Changing a nanobody against a DUF2007 domain-containing protein

The target is a DUF2007 domain-containing protein from the Parcubacteria group, possibly just one domain of it, and the binder is a nanobody. All structures and binding effects described here come from computation; none has been measured in a laboratory.

Target sequence: MSENNKDLVFLKNFATYNEAELEQDLLEKYCIKSVIQKGDIASIVDFVGHIGEANLLVTQKDYQKAKEILEIK

Starting nanobody: QVQLQESGGGLVQAGGSLRLSCTASGRTFSRLSMGWFRQAPGKEREFVATVDSLGLITDYADSVKGRFTISRDNAKNTVYLQMNSLKPEDTAVYYCAADRLFGSRGPEEYDYWGQGTQVTVSS

Structure prediction before any mutation:
Amino acid sequence: MSENNKDLVFLKNFATYNEAELEQDLLEKYCIKSVIQKGDIASIVDFVGHIGEANLLVTQKDYQKAKEILEIK
Amino acid sequence: QVQLQESGGGLVQAGGSLRLSCTASGRTFSRLSMGWFRQAPGKEREFVATVDSLGLITDYADSVKGRFTISRDNAKNTVYLQMNSLKPEDTAVYYCAADRLFGSRGPEEYDYWGQGTQVTVSS
Repeated sequence: MSENNKDLVFLKNFATYNEAELEQDLLEKYCIKSVIQKGDIASIVDFVGHIGEANLLVTQKDYQKAKEILEIK
Repeated sequence: QVQLQESGGGLVQAGGSLRLSCTASGRTFSRLSMGWFRQAPGKEREFVATVDSLGLITDYADSVKGRFTISRDNAKNTVYLQMNSLKPEDTAVYYCAADRLFGSRGPEEYDYWGQGTQVTVSS
């Protein structure tokens, strides 16, 4: 796995796949590609209890723009 | 709906190499995580490798790490499994699988399956 701007980074956890897919659709309108990863307790990156069904990931190069589009603080 | 078709199986001597391909028909390939599984006679279908929908993250079963490489070409709707340093215990039917979620190793987590391609590694 590369550590450059093509690395996938966690953006947001969603309770359901369908919620993640809607936000993925929004990102695609801005030409941002994303990955939906299976969510579970064993995959909690920062130990904040990401227990929803789906994690939305983006490349590091798109991370800040994706946060702005989805209004993530 | 997506339909998966594997190719590239065959008979190969131990120590040899083989490349499997799996071509997807239908829309949304670029949103699917892809995986390879295998099943030897009398054994359960086992995880071999998986790759995310963008081709950036891969995961491998311990038994194939360093010998097998999964990759994908989204322009051709195709996923590959490069198998090097083949051993007789790699003999199995290899299945291509797809799912909307990345990260699954269990065959029950995959929604779409190909019909399989036979790989036979002779001593």

Residues are numbered sequentially along each chain, without an antibody numbering scheme. In the starting model, R31 in the binder's CDR1 loop reaches an acidic helix of the target. CDR2 lies against the target's K6 and L8 and the stretch from K33 to V35. In CDR3, the backbone of the binder's F102 hydrogen-bonds to the backbone of target strand residues I36 and K38, while its neighbours R100 and L101 meet the target's Y17.

Each trial is made from, and compared with, the reference: the best design so far. Changes always refer to the binder.

1. The binder's S53, in CDR2, only grazes target residues S34 and V35, while its E109, in CDR3, forms a salt bridge with target K38. Does S53I+E109Y leave binding intact? Prediction: no, it impairs binding severely. The variant cannot be placed reliably on the target. Isoleucine may crowd a spot suited to serine, and tyrosine lacks the charge for the salt bridge, but this trial cannot separate the two effects.

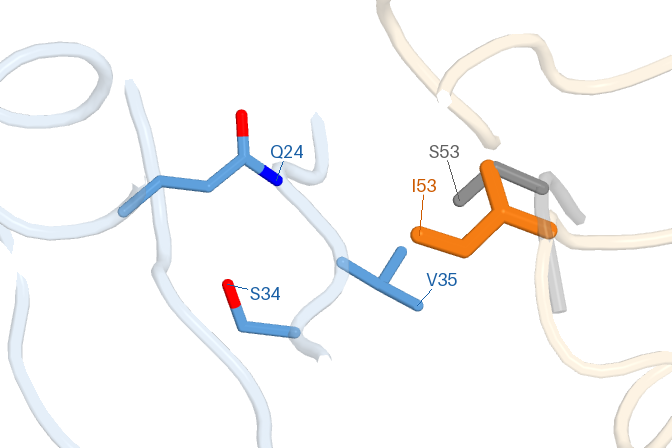
S53I near target Q24, S34 and V35, with the old side chain in gray, the new one in orange and target residues in blue. Only one of the repeated predictions is pictured each time, with dashes for its possible hydrogen bonds; only those that persist from model to model count as bonds in the text.

2. The binder's R31 makes salt bridges to E21, D25 and E28 on the target helix and rests against Q24. Its L101 lies against target Y17, I36 and K38. Is R31N+L101D a stronger or weaker binder than the reference? Prediction: much weaker. No dependable model of the complex emerges. Removing a positive charge from an acidic patch and putting a negative one against largely nonpolar surfaces are both plausible causes.

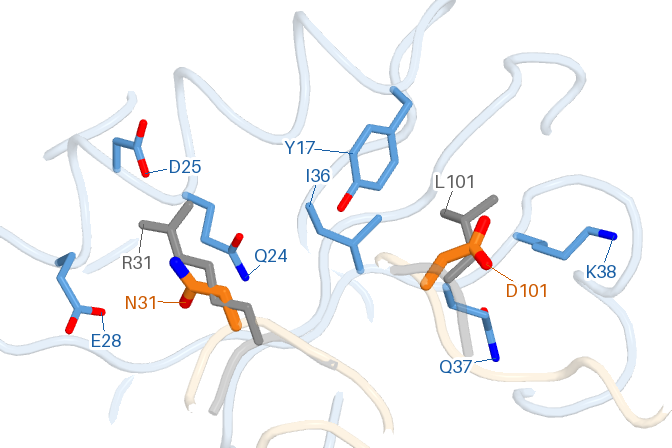
R31N+L101D with target Y17, Q24, D25, E28, I36, Q37 and K38.

3. The binder's D52, in CDR2, touches V35 on the target strand. Is D52E likely to harm binding? Prediction: no, it is likely neutral. Glutamate keeps V35 and also reaches target L8, while the binder's L54 loses touch with target S34. The site seems to accept a longer acid without benefiting, and the reference keeps D52.

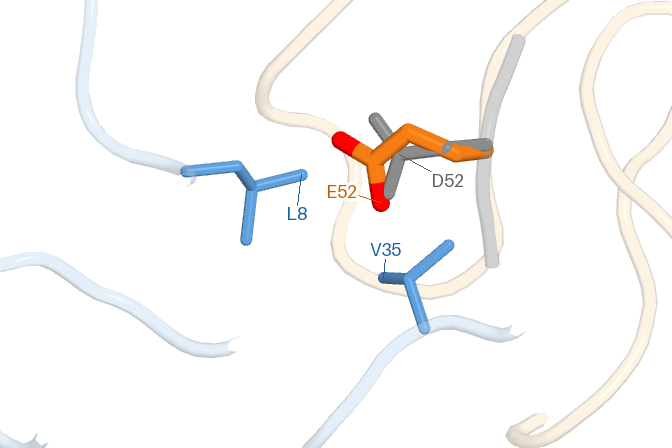
D52E with target L8 and V35.

4. What is the binding outcome of D52P, which puts proline at the same position beside target V35? Prediction: a large reduction. The variant finds no convincing position on the target. Proline removes the charge and restricts the backbone, so it may distort CDR2.

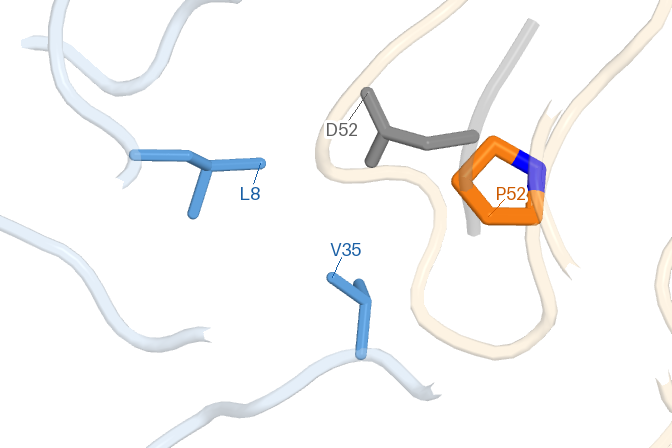
D52P with target L8 and V35.

5. The binder's E109 pairs its negative charge with target K38. Does E109D leave binding intact? Prediction: yes, essentially untouched. The shorter aspartate still forms the salt bridge, perhaps because the flexible lysine can adjust to meet it. With nothing gained, E109 stays.

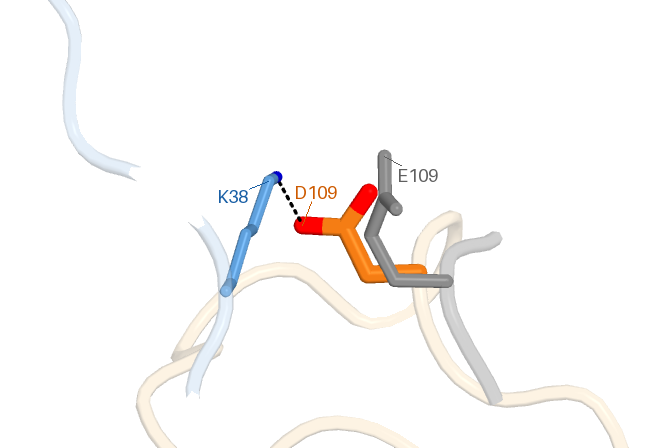
E109D with target K38.

6. In CDR2, the binder's S53 brushes target S34 and V35, and its L56 leans on target K6 and L8. Is S53V+L56T a stronger or weaker binder than the reference? Prediction: far weaker. Its placement on the target is too uncertain to read contacts from. Threonine offers L8 less nonpolar surface, and valine, like isoleucine in trial 1, puts a branched side chain at 53. That parallel suggests crowding, although neither change at 53 is tested alone.

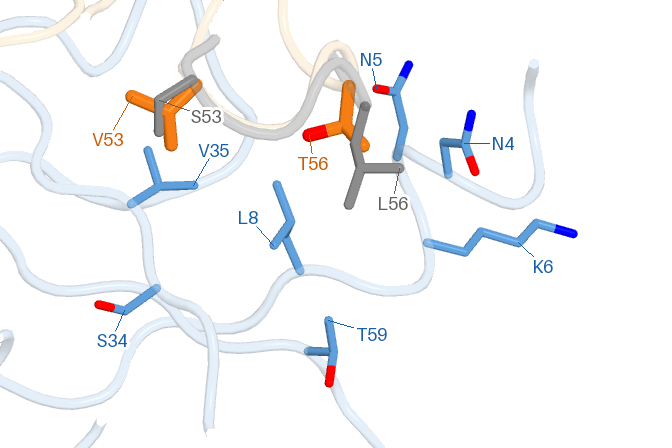
S53V+L56T with target N4, N5, K6, L8, S34, V35 and T59.

7. The binder's S104, in CDR3, makes only glancing contact with target K38. Is S104G likely to harm binding? Prediction: no, it is likely neutral. Glycine has no lasting contact with the target, which suggests that the serine side chain contributes little. The reference is unchanged.

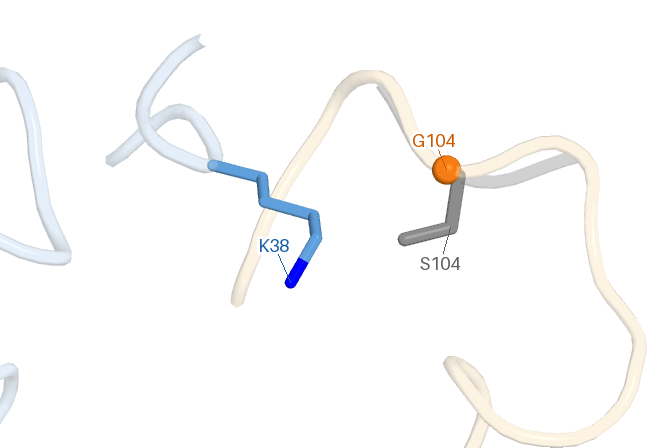
S104G with target K38.

8. The binder's R31 sits by target Q24 and bridges to the acids E21, D25 and E28. What is the binding outcome of R31V? Prediction: a reduction. Valine touches Q24 and E28 but can form no salt bridges. The binder's S53 and R100 gain hydrogen bonds to the target backbone at S34 and E21 respectively, while R100 leaves target Y17 and F102 leaves target Q37. The new bonds apparently do not make up for the lost charge pairing.

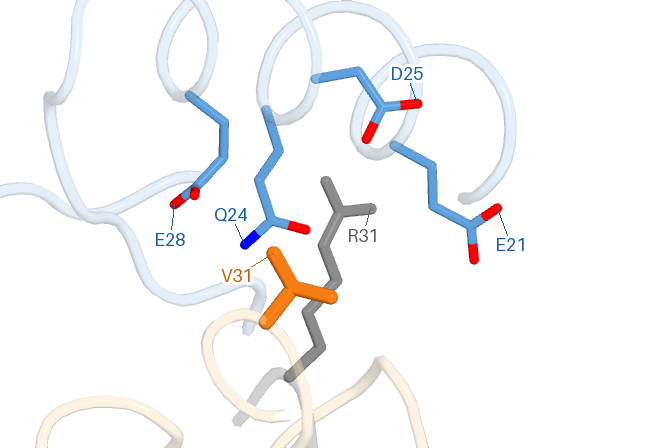
R31V with target E21, Q24, D25 and E28.

9. The binder's R31 faces the target's helix acids, and its L101 covers target Y17, I36 and K38. Does R31E+L101H leave binding intact? Prediction: no, it impairs binding. Glutamate at 31 makes no stable contact, as expected of an acid facing acids. Histidine keeps Y17 and I36 and hydrogen-bonds to target E21, but loses K38. The binder's R100 trades Y17 for a salt bridge with E21 and a hydrogen bond to target Q24. Charge reversal is a plausible cause of the drop, though histidine may share in it.

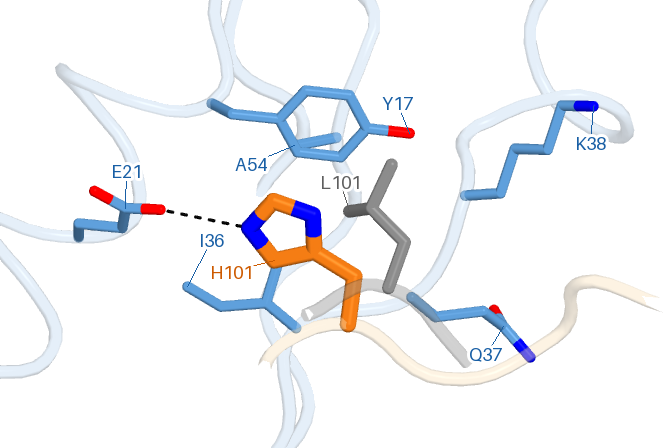
L101H with target Y17, E21, I36, Q37, K38 and A54.

10. The binder's D52 touches target V35, and its L101 spans from Y17 on the target helix to I36 and K38 on the strand. Is D52E+L101N a stronger or weaker binder than the reference? Prediction: weaker. Glutamate makes the same contacts as in trial 3, but asparagine keeps only Y17. The binder's F102 also loses target Q37, although R100 gains a salt bridge with target E21. Since D52E alone is about neutral, L101N is the likelier cause: a short polar side chain seems unable to fill the space between helix and strand.

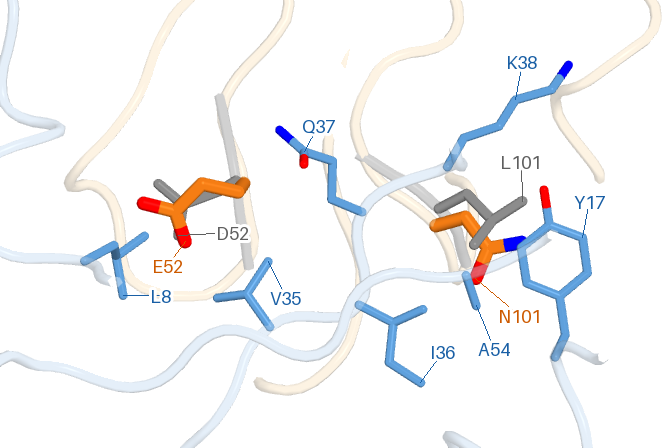
D52E+L101N with target L8, Y17, V35, I36, Q37, K38 and A54.

11. Is D52S, which replaces the binder's aspartate beside target V35 with a small uncharged residue, likely to harm binding? Prediction: yes, it is likely harmful. Serine still touches V35, so the contacts do not explain the loss. Given that glutamate is tolerated, the negative charge may matter, perhaps by helping to shape CDR2.

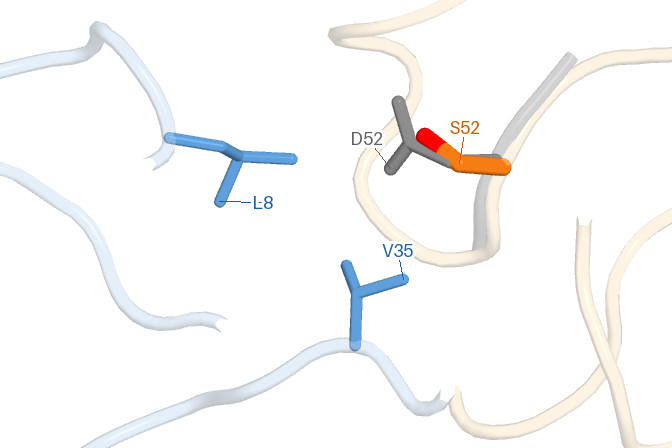
D52S with target L8 and V35.

12. In CDR2, the binder's L56 rests on target K6 and L8, and its I57 also lies against L8. What is the binding outcome of L56V+I57S? Prediction: an improvement. Valine keeps L8 and contacts target D7 in place of K6, while serine only skims L8. Smaller side chains may let the loop settle more comfortably while valine preserves a nonpolar contact, but neither change can be credited alone. Both are carried forward into the new reference.

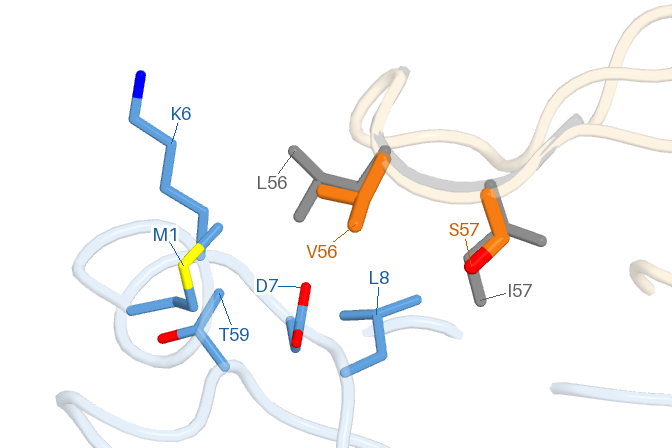
L56V+I57S with target M1, K6, D7, L8 and T59.

13. In CDR3, the binder's R100 lies against target Y17, and its S104 lightly touches target K38. Does R100S+S104G leave binding intact? Prediction: no, it impairs binding. Serine at 100 still meets Y17, glycine makes no steady contact, and the binder's E109 gains packing against K38. These contacts offer no clear explanation. S104G is about neutral on the earlier reference, which points to R100S, possibly through the loss of a long, positive side chain near the acidic helix.

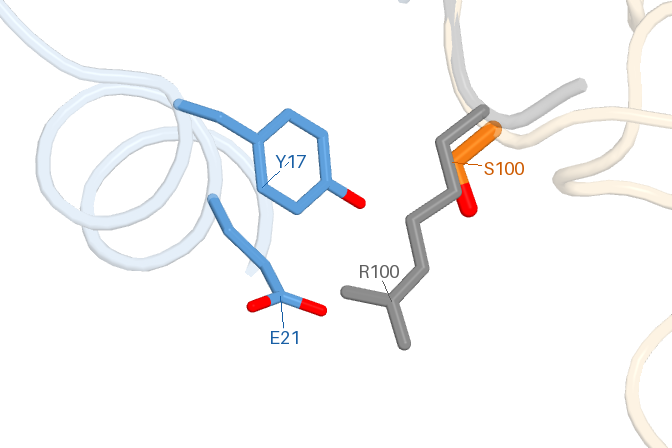
R100S with target Y17 and E21.

14. The binder's E109 holds a salt bridge to target K38. Is the E109Y variant a stronger or weaker binder than the reference? Prediction: weaker. Tyrosine lies against the lysine, but that seems a poor substitute for an opposite charge. The loss is milder than in trial 1, hinting that S53I adds to the damage there, although the references differ.

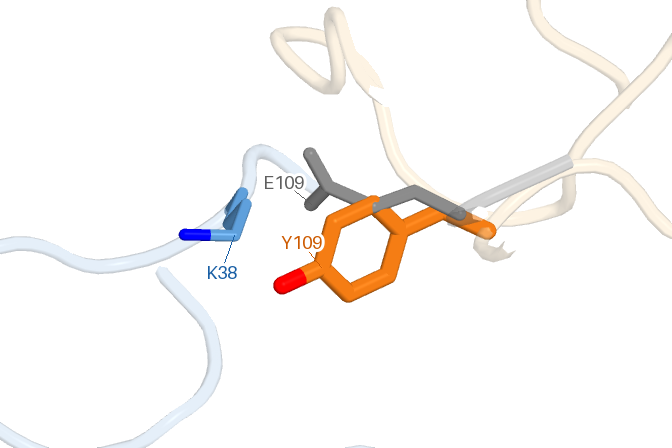
E109Y with target K38.

15. The binder's R31 engages the acidic target helix, and its D52 sits against target V35. Is R31Q+D52L likely to harm binding? Prediction: yes, it is likely very harmful. The modelling yields no trustworthy bound arrangement. Each position loses its charge, and other uncharged replacements at either one lower predicted binding on their own, so both changes may contribute.

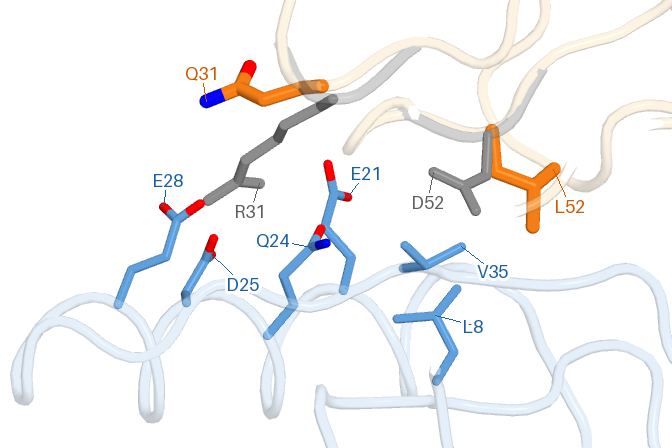
R31Q+D52L laid onto the earlier design's pose, with target L8, E21, Q24, D25, E28 and V35.

16. The binder's L101 nestles among target Y17, I36 and K38. What is the binding outcome of L101M? Prediction: an improvement. Methionine keeps those partners and also reaches target Q37 and A54, while the binder's R31 gains a hydrogen bond to target Q24. A longer, flexible, nonpolar side chain probably fills this space more completely than leucine. L101M is carried forward.

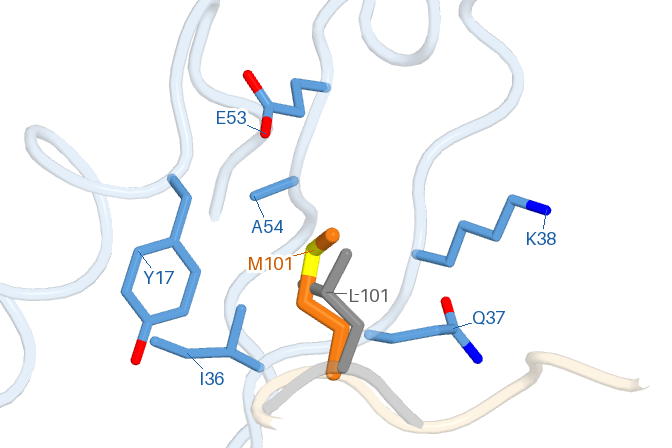
L101M with target Y17, I36, Q37, K38, E53 and A54.

The best design overall is L56V+I57S+L101M. It is predicted to bind better than the starting nanobody, with moderate confidence in the modelled interface.

Final nanobody: QVQLQESGGGLVQAGGSLRLSCTASGRTFSRLSMGWFRQAPGKEREFVATVDSLGVSTDYADSVKGRFTISRDNAKNTVYLQMNSLKPEDTAVYYCAADRMFGSRGPEEYDYWGQGTQVTVSS

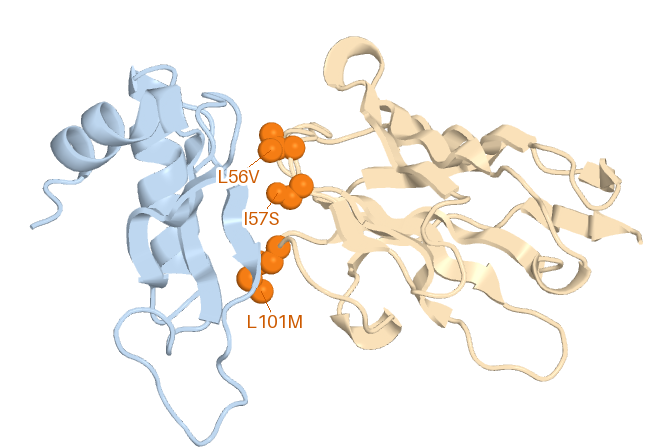
The whole final complex, with the target in pale blue, the binder in pale orange and the side chains that differ from the start as orange spheres.

What does this target want from a binder? The predictions favor matched charges around a nonpolar centre. That means arginine at binder position 31, which in the final model bridges to target D25 and E28 and hydrogen-bonds to Q24, and an acid of either length at 109, facing target K38. At 101 they favor a long nonpolar side chain, with methionine the best tried, next to the backbone hydrogen bonds from F102 to the target strand. Arginine at 100, against target Y17, appears worth keeping, while the side chain at 104 seems dispensable.

In CDR2, the predictions favor an acid at 52 and the smaller pairing of V56 and S57 beside target D7 and L8. The binder's L54 lies along target K33 to V35 but is never varied. The predictions argue against removing the charge at 31, 52 or 109, and especially against proline at 52. Polar or charged residues at 101 and branched residues at 53 also look best avoided, although that evidence comes only from combined changes.